Student: A tryptophan on one of the target's loops stands out at this site, with binder side chains gathered around it. The target is an NlpC/P60 domain-containing protein from Mycobacterium, and the binder is a 64-residue minibinder.

The target sequence: MTGSIVEQARADAAVTPATPMAQREAIRRRVARLRAQQAHVLSARLRARRHRAALRALWYRMSRYGNRATGARAGIAVRAALSRLGCPYVWGATGPGQFDCSGLVQWAYAQAGIQLERTTYQQIRDGIAVPRSQVRPGDLVFPHPGHVQLAIGNNLVVEAPYSGASVRVSRLGSDVQIRRPL

The starting design: MKTLTFEEMFKKIREYEKEMGKNSDEIKEMFSQLDHFKKKAGTNPKAIKTISKQFKEYMKKMKQ

This is the structural model for those sequences.
């Protein structure tokens, strides 16, 4: 609020007795400096936010299109997720030692240089749809819209299943949606 | 900290939804996750206590 800036400037000026005109000019100069500093900080924060958003978008596009031969990166993600067996489920967690369901797959793919969306509702709409009969290691498996698992082959998945459990291997369900993120 | 019931936790998500307007993907995820936890926990008091603790920490982070 512009009022707080003026109040702060007035408080600072009141410490030193000087002529009334000199005090008013000192307040004006302080207000100008504080406003300029605030504008600079805000502008820098907005630029940094835009830059991070642009880099995320670029990495997402490169991950989807530049890796059409996807086996090596999917393998990295699978190994990363398996390295987390036994880590506790913690709602909202994204690793490296605690995960929720979508946080585990996000973290695993980040190790392969691929940025996935944060939530299962976003992840289920991304990538290409894959029939269950064509599932491959690295595919995202959704037994329902609010839960995601990572296929590891042999009709198995790795998952952070729910609060109170730990990252574990489970069987691939029969009634699932599957997304290939690469 | 007192252990919340599932009814109390669902109510807090509805209040959060009202405060945020329509951020439907994250809100849907919250409802879906809590419903899944309820199904797995049943009436197990240790499970409910763990879920309640994690819910409180999650909601605190979402409001920061």
């Amino acid at each position: 609020m512009t009022g707080s800036i003026v109040e702060q400037a007035r408080a600072d000026a009141a410490v030193t007795p000087a002529t009334p005109m000199a005090q008013r000019e000192a307040i004006r100069r302080r207000v100008a400096r504080l406003r300029a500093q605030q504008a600079h900080v805000l502008s820098a924060r907005l630029r940094a936010r835009r830059h991070r958003a642009a880099l995320r978008a670029l990495w997402y596009r490169m991950s989807r299109y530049g890796n059409r031969a996807t086996g090596a990166r999917a393998g990295i993600a699978v190994r990363a997720a398996l390295s987390r067996l036994g880590c506790p489920y913690v709602w909202g967690a994204t690793g490296p030692g605690q995960f929720d369901c979508s946080g585990l797959v996000q973290w695993a793919y980040a190790q392969a240089g691929i940025q996935l969306e944060r939530t299962t509702y976003q992840q289920i709409r991304d990538g290409i749809a894959v029939p269950r009969s064509q599932v491959r290691p690295g595919d995202l498996v959704f037994p329902h819209p609010g839960h995601v698992q990572l296929a590891i082959g042999n009709n198995l998945v790795v998952e952070a299943p729910y609060s109170g459990a730990s990252v574990r291997v489970s069987r691939l369900g029969s009634d699932v949606q599957i997304r290939r993120p690469l | 900290m007192k252990t919340l019931t599932f009814e109390e936790m669902f109510k807090k998500i509805r209040e959060y939804e009202k405060e945020m307007g329509k951020n439907s993907d994250e809100i849907k995820e919250m409802f879906s996750q809590l419903d899944h936890f309820k199904k797995k926990a049943g009436t197990n008091p240790k499970a409910i206590k763990t879920i309640s603790k994690q819910f409180k920490e999650y909601m605190k982070k979402m409001k920061q």

Tutor: That is the target's Trp91, which meets the binder's second and third helices. All the structures and binding effects we discuss are computed by a prediction model, and none is measured at the bench. Each mutant is compared with the working design, meaning the best one so far.

Student: What happens with leucine in place of Phe37, on the binder's second helix?

Tutor: The mutant is a far poorer predicted binder. Phe37 nestles among the target's Tyr89, Trp91, Tyr162 and Ser163, whereas with leucine the binder cannot be placed reliably. Leucine is hydrophobic too, but this aromatic cluster probably needs the breadth of a flat ring. Phe37 stays.

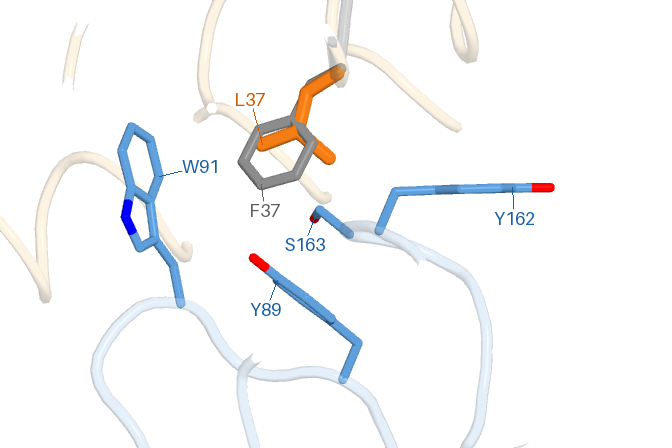
Leucine (orange) in place of the binder's Phe37 (gray), overlaid on the working design's pose, with target residues Tyr89, Trp91, Tyr162 and Ser163 in blue. Here and below, any dashes link polar atoms that lie close in one sampled model; some don't hold up in repeat predictions, and the text doesn't count them.

Student: And tyrosine in place of Met30, on the same helix?

Tutor: That makes a much poorer predicted binder. Met30 only grazes the target's Trp91, and the mutant has no dependable docking arrangement. A flexible methionine may fit a margin where a rigid ring cannot, so it remains.

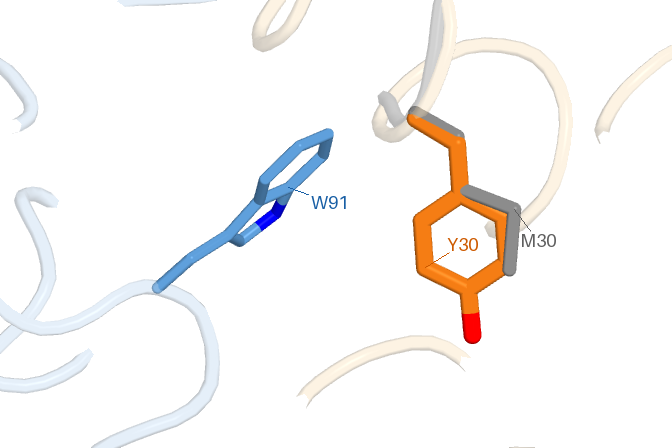
Tyrosine in place of Met30, overlaid beside the target's Trp91.

Student: What about glutamate in place of Asp25, also on the second helix?

Tutor: It is a far poorer predicted binder, so Asp25 is kept. The aspartate forms a salt bridge with the target's Arg125 and rests against Tyr121 and Gln122. With glutamate, the modelled complex becomes uncertain. Since the charge is unchanged, the extra carbon may put the acid out of position.

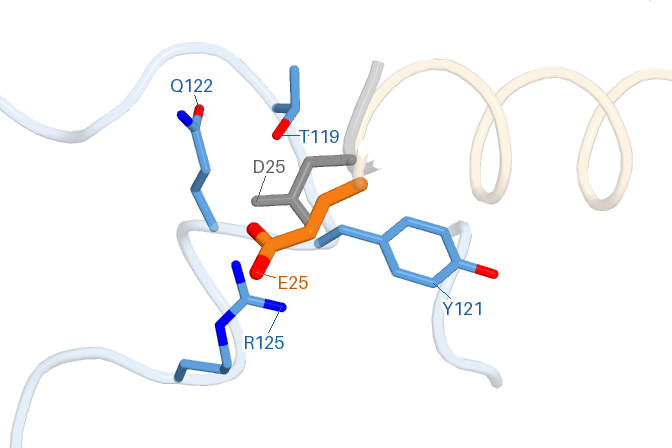
Glutamate in place of Asp25, overlaid near the target's Tyr121, Gln122 and Arg125.

Student: Further along that helix, how does glutamate in place of Gln33 fare?

Tutor: Predicted binding is much poorer. Gln33 lies against the target's Trp91 and hydrogen bonds to Tyr89 and the backbone of Gly146, while the mutant finds no convincing position. Glutamate has nearly the same shape, which suggests that the trouble is its negative charge or the loss of a hydrogen bond donor.

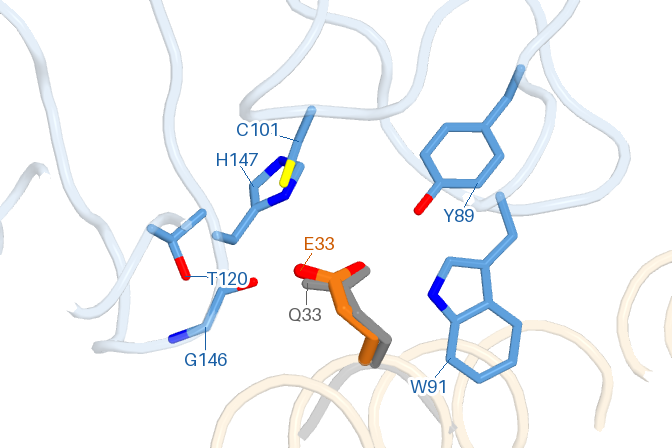
Glutamate in place of Gln33, overlaid among the target's Tyr89, Trp91 and Gly146.

Student: On the third helix, what does valine in place of Gln54 do?

Tutor: It gives a far poorer predicted binder. Gln54 hydrogen bonds to the target's Ser163 and to the backbone of Tyr89 and Trp91. The valine complex is too uncertain to read, but a short hydrocarbon cannot make those bonds, and that is a likely cause.

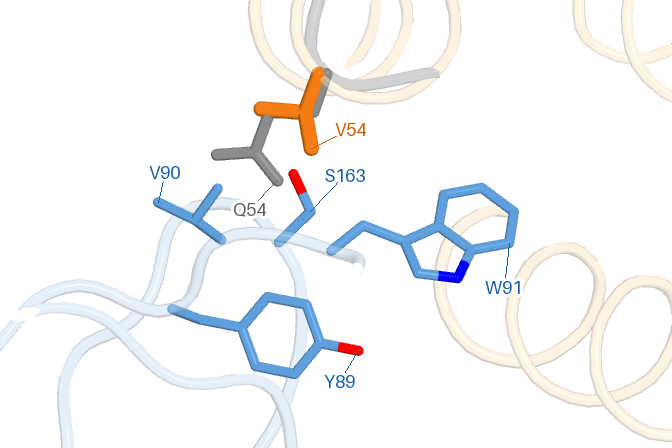
Valine in place of Gln54, overlaid with the target's Tyr89, Val90, Trp91 and Ser163.

Student: Back on the second helix, what about leucine in place of Glu29?

Tutor: Predicted binding is about the same, and the mutation is not adopted. Glu29 hydrogen bonds to the target's Thr120 and to the backbone of Thr120 and Tyr121. Leucine gives up those bonds but preserves the contact with Thr119 and Thr120. Filling this space may matter more than bonding within it.

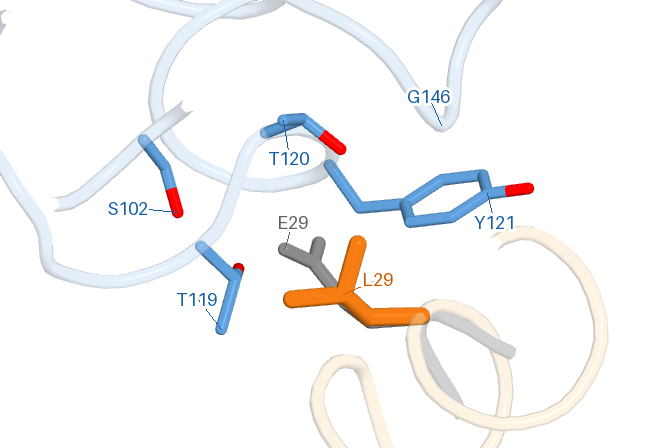
Leucine in place of Glu29, next to the target's Thr119, Thr120 and Tyr121.

Student: And its neighbour, with tyrosine in place of Lys28?

Tutor: This one is a much poorer predicted binder. Lys28 lies along the target's Tyr121, and although tyrosines can stack, the mutant yields no trustworthy complex. Perhaps the bulky ring cannot settle where a slender chain does.

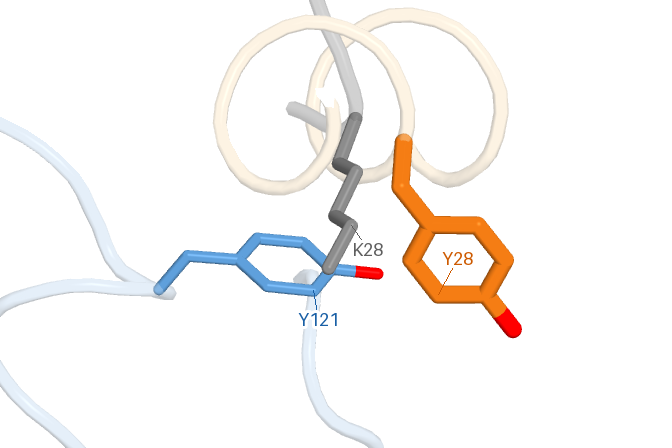
Tyrosine in place of Lys28, overlaid beside the target's Tyr121.

Student: What comes of isoleucine in place of Thr50, on the third helix?

Tutor: A poorer predicted binder. Thr50 just brushes the target's Ser163 and Gly164, and with isoleucine the binder's placement is doubtful. A small polar residue may suit this loop, though such light contact explains little.

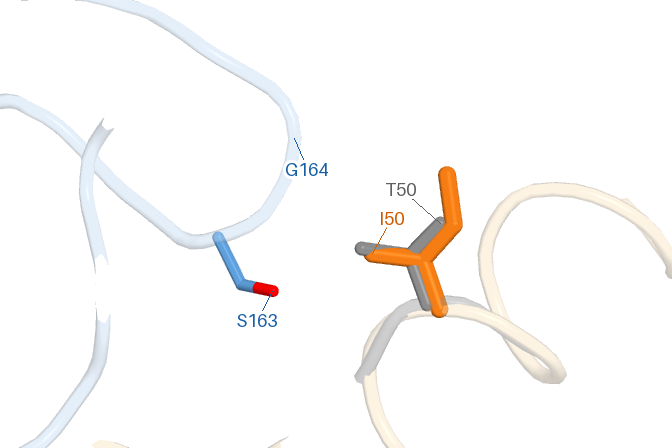
Isoleucine in place of Thr50, near the target's Ser163 and Gly164.

Student: Suppose the second helix has tyrosine in place of Gln33?

Tutor: Then it is a far poorer predicted binder, and the starting sequence is still the working design. Glutamine fits among the target's Tyr89, Trp91 and Gly146, but no reliable arrangement emerges with tyrosine. The space plausibly admits a narrow chain more readily than a ring.

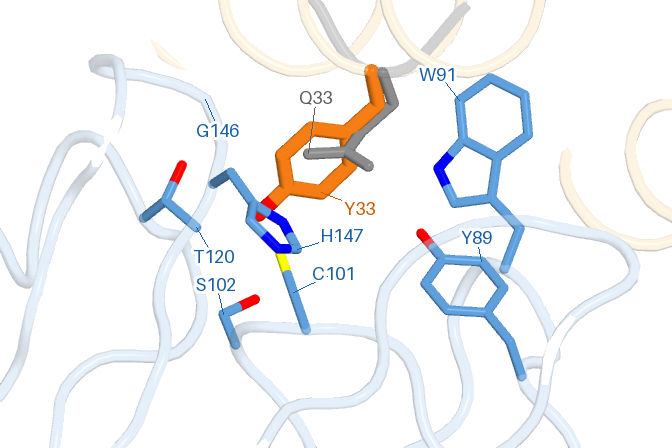
Tyrosine in place of Gln33, overlaid among the target's Tyr89, Trp91, Cys101 and Gly146.

Student: What about alanine in place of Ser32, right beside it?

Tutor: The mutant is a far better predicted binder and becomes the working design. Serine skims the target's Tyr121 and Gly146, and alanine does likewise while also brushing Pro145. That hardly explains so large a gain. Alanine favors helices and has no hydroxyl to strip of water, so it may steady the helix or sit more comfortably against the target.

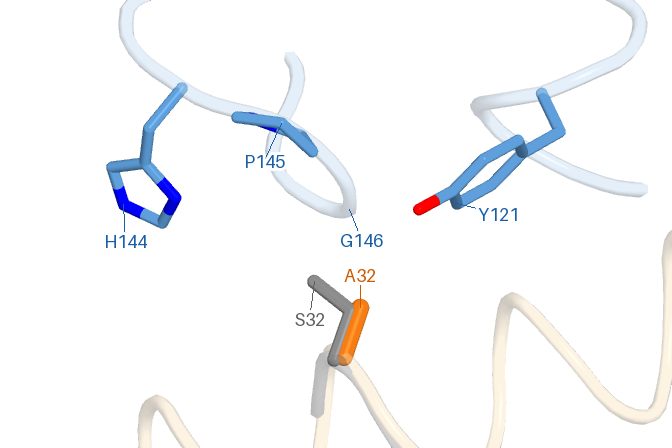
Alanine in place of Ser32, facing the target's Tyr121, Pro145 and Gly146.

Student: With Ala32 carried forward, what does aspartate in place of Gln54 do on the third helix?

Tutor: Predicted binding becomes much poorer. Aspartate touches the target's Trp91 and Ser163 and still hydrogen bonds to Ser163 and the Trp91 backbone, but the bond to the Tyr89 backbone is gone. Taken with valine, this suggests a need for glutamine's reach and its neutral amide, which both donates and accepts hydrogen bonds. Gln54 stays.

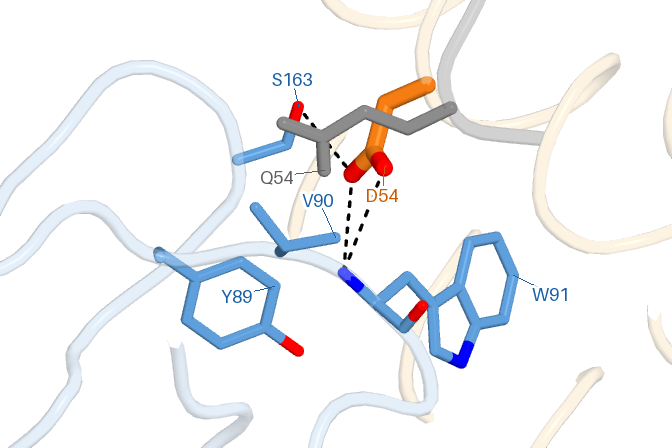
Aspartate in place of Gln54, with the target's Tyr89, Val90, Trp91 and Ser163.

Student: And lysine in place of Thr50, a turn away?

Tutor: It is a poorer predicted binder, so threonine remains. Lysine presses against the target's Gly164, which threonine only brushes, so closer contact is no guarantee of improvement. Isoleucine and lysine are both larger than threonine, hinting that this edge prefers something small.

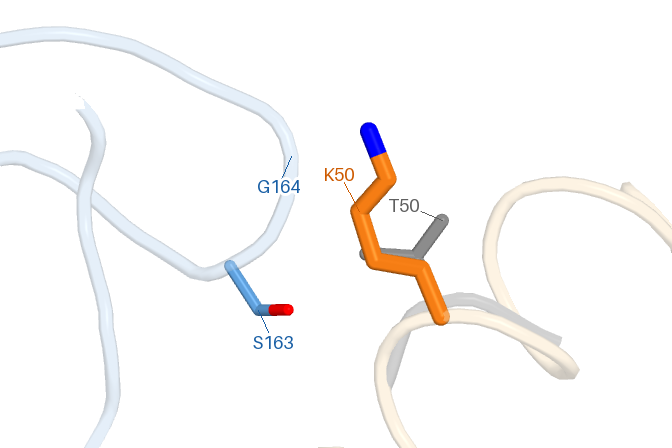
Lysine in place of Thr50, beside the target's Ser163 and Gly164.

Student: How does aspartate in place of Glu29 turn out, on the second helix?

Tutor: The result is a poorer predicted binder, and Glu29 is retained. Aspartate still touches the target's Thr119 and hydrogen bonds to Thr120, but it loses the packing against Thr120 and the bond to its backbone. Elsewhere, the binder's His36 gains contact with the target's His147. Since leucine is tolerated in the starting design, enough side chain to cover both threonines seems more important than charge.

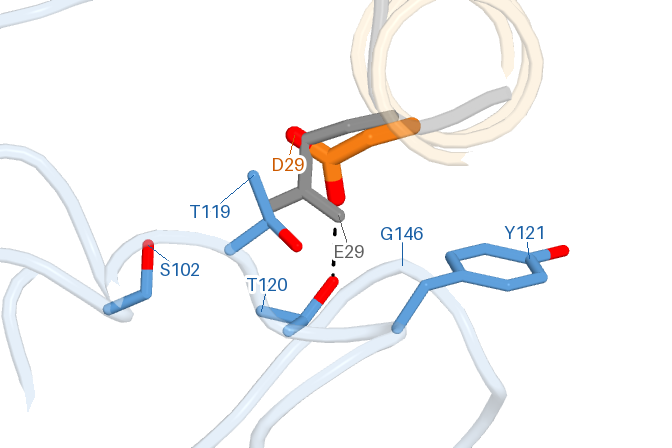
Aspartate in place of Glu29, near the target's Thr119, Thr120 and Tyr121.

Student: What about lysine in place of Gln33, one turn along?

Tutor: That is a better predicted binder, and Lys33 joins Ala32 in the working design. Lysine stays against the target's Trp91 and trades the hydrogen bonds to Tyr89 and Gly146 for a salt bridge with Asp100, although it comes near the positive Arg118. The binder's Glu29 also gains a hydrogen bond to the target's Ser102, and the binder's Met30 settles against Trp91. A narrow space with an acid nearby would account for lysine succeeding where negative glutamate and bulky tyrosine do not.

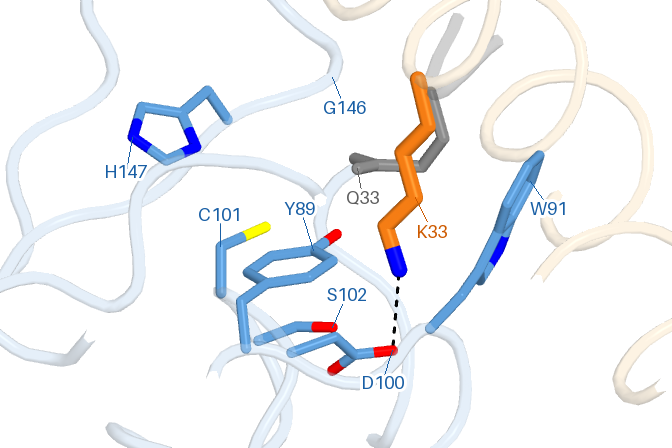
Lysine in place of Gln33, among the target's Tyr89, Trp91, Asp100 and Gly146.

Student: And lysine in place of Phe55, on the third helix?

Tutor: A far poorer predicted binder results. Phe55 leans on the target's Trp91, and with lysine the model cannot dock the binder with any assurance. A charge here probably disrupts the hydrophobic cover around the tryptophan, and perhaps the packing of the binder's own helices. Phe55 is kept.

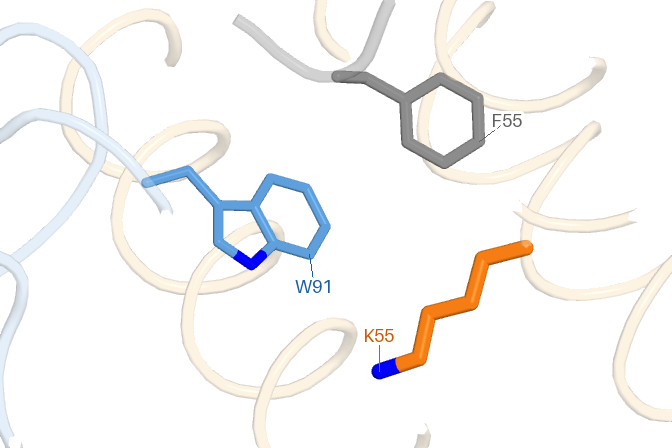
Lysine in place of Phe55, overlaid next to the target's Trp91.

Student: What does isoleucine in place of Lys28 do on the second helix?

Tutor: It leaves predicted binding essentially level, so Lys28 stays. Isoleucine makes no lasting contact with the target, but other binder residues adjust. Glu26 now touches the target's Tyr121, Glu29 bonds to that tyrosine's backbone, and His36 reaches the target's Tyr162. Meanwhile Asp25 leaves the target's Gln122, and Glu29 parts from its Ser102 and Thr119. These shifts may cancel out. Lysine's contact with Tyr121 looks dispensable, so the earlier tyrosine result more likely reflects the added ring.

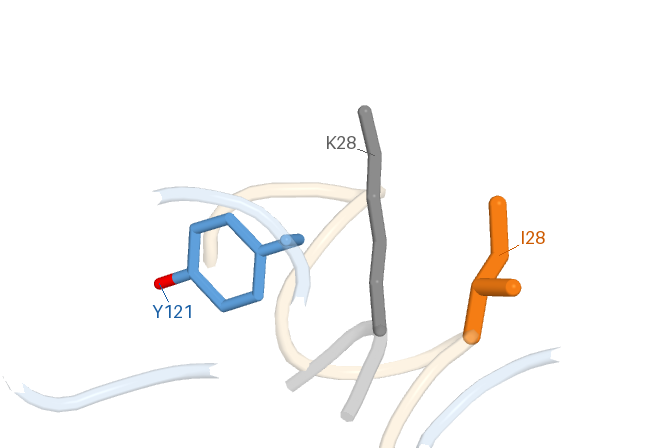
Isoleucine in place of Lys28, by the target's Tyr121.

Student: And tyrosine in place of His36, on the same helix?

Tutor: This mutant is a better predicted binder and becomes the working design. Histidine touches and hydrogen bonds to the target's His144, while tyrosine drops that bond and lies against both His144 and Tyr162. The larger ring may bridge those aromatic side chains more fully. The binder's Lys33 is also no longer close to the target's Arg118, which could ease repulsion, while Asp25 loses its contact with the target's Gln122 and Glu29 its bond to Ser102.

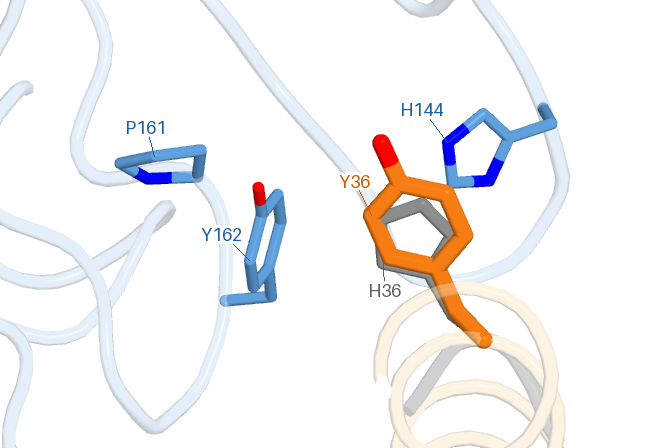
Tyrosine in place of His36, with the target's His144, Pro161 and Tyr162.

Student: Which design comes out best overall?

Tutor: The one with alanine in place of Ser32, lysine in place of Gln33 and tyrosine in place of His36. It is a far better predicted binder than the starting design, and its interface is modelled with confidence.

Its sequence: MKTLTFEEMFKKIREYEKEMGKNSDEIKEMFAKLDYFKKKAGTNPKAIKTISKQFKEYMKKMKQ

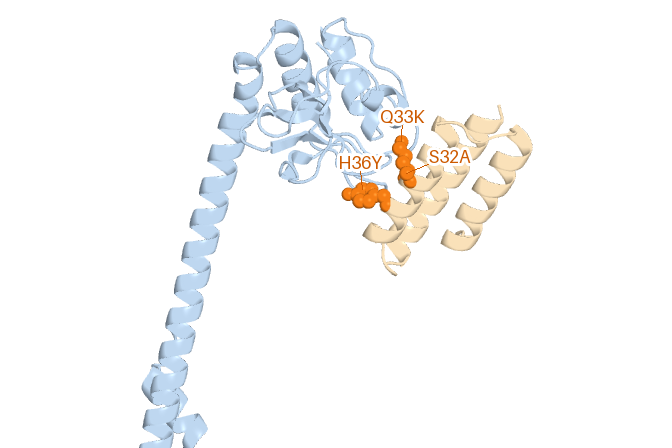
The whole final complex, with the target in pale blue, the binder in pale orange and the side chains of Ala32, Lys33 and Tyr36 as orange spheres.

Student: So what does this target want from a binder?

Tutor: The predictions favor a hydrophobic, largely aromatic cradle for the target's Trp91. The binder's Phe37 and Phe55 appear central to it, and Leu34 and Tyr58 take part, though neither is varied here. The favored polar anchors are Gln54 for the backbone of the tryptophan's loop, the short Asp25 for the target's Arg125, and the slender, positive Lys33 for its Asp100. Alanine is preferred at binder position 32, facing Pro145, and tyrosine at 36, spanning His144 and Tyr162. Position 29 accepts glutamate or leucine, either of which covers the target's Thr119 and Thr120.

The predictions argue against tyrosine at binder positions 28, 30 and 33, an acid at 33 or 54, and larger residues at 50. They also disfavor trading the ring at 37 for leucine or the one at 55 for lysine. Even small changes in reach carry a predicted cost, so avoid lengthening the acid at 25 or shortening the side chains at 29 and 54.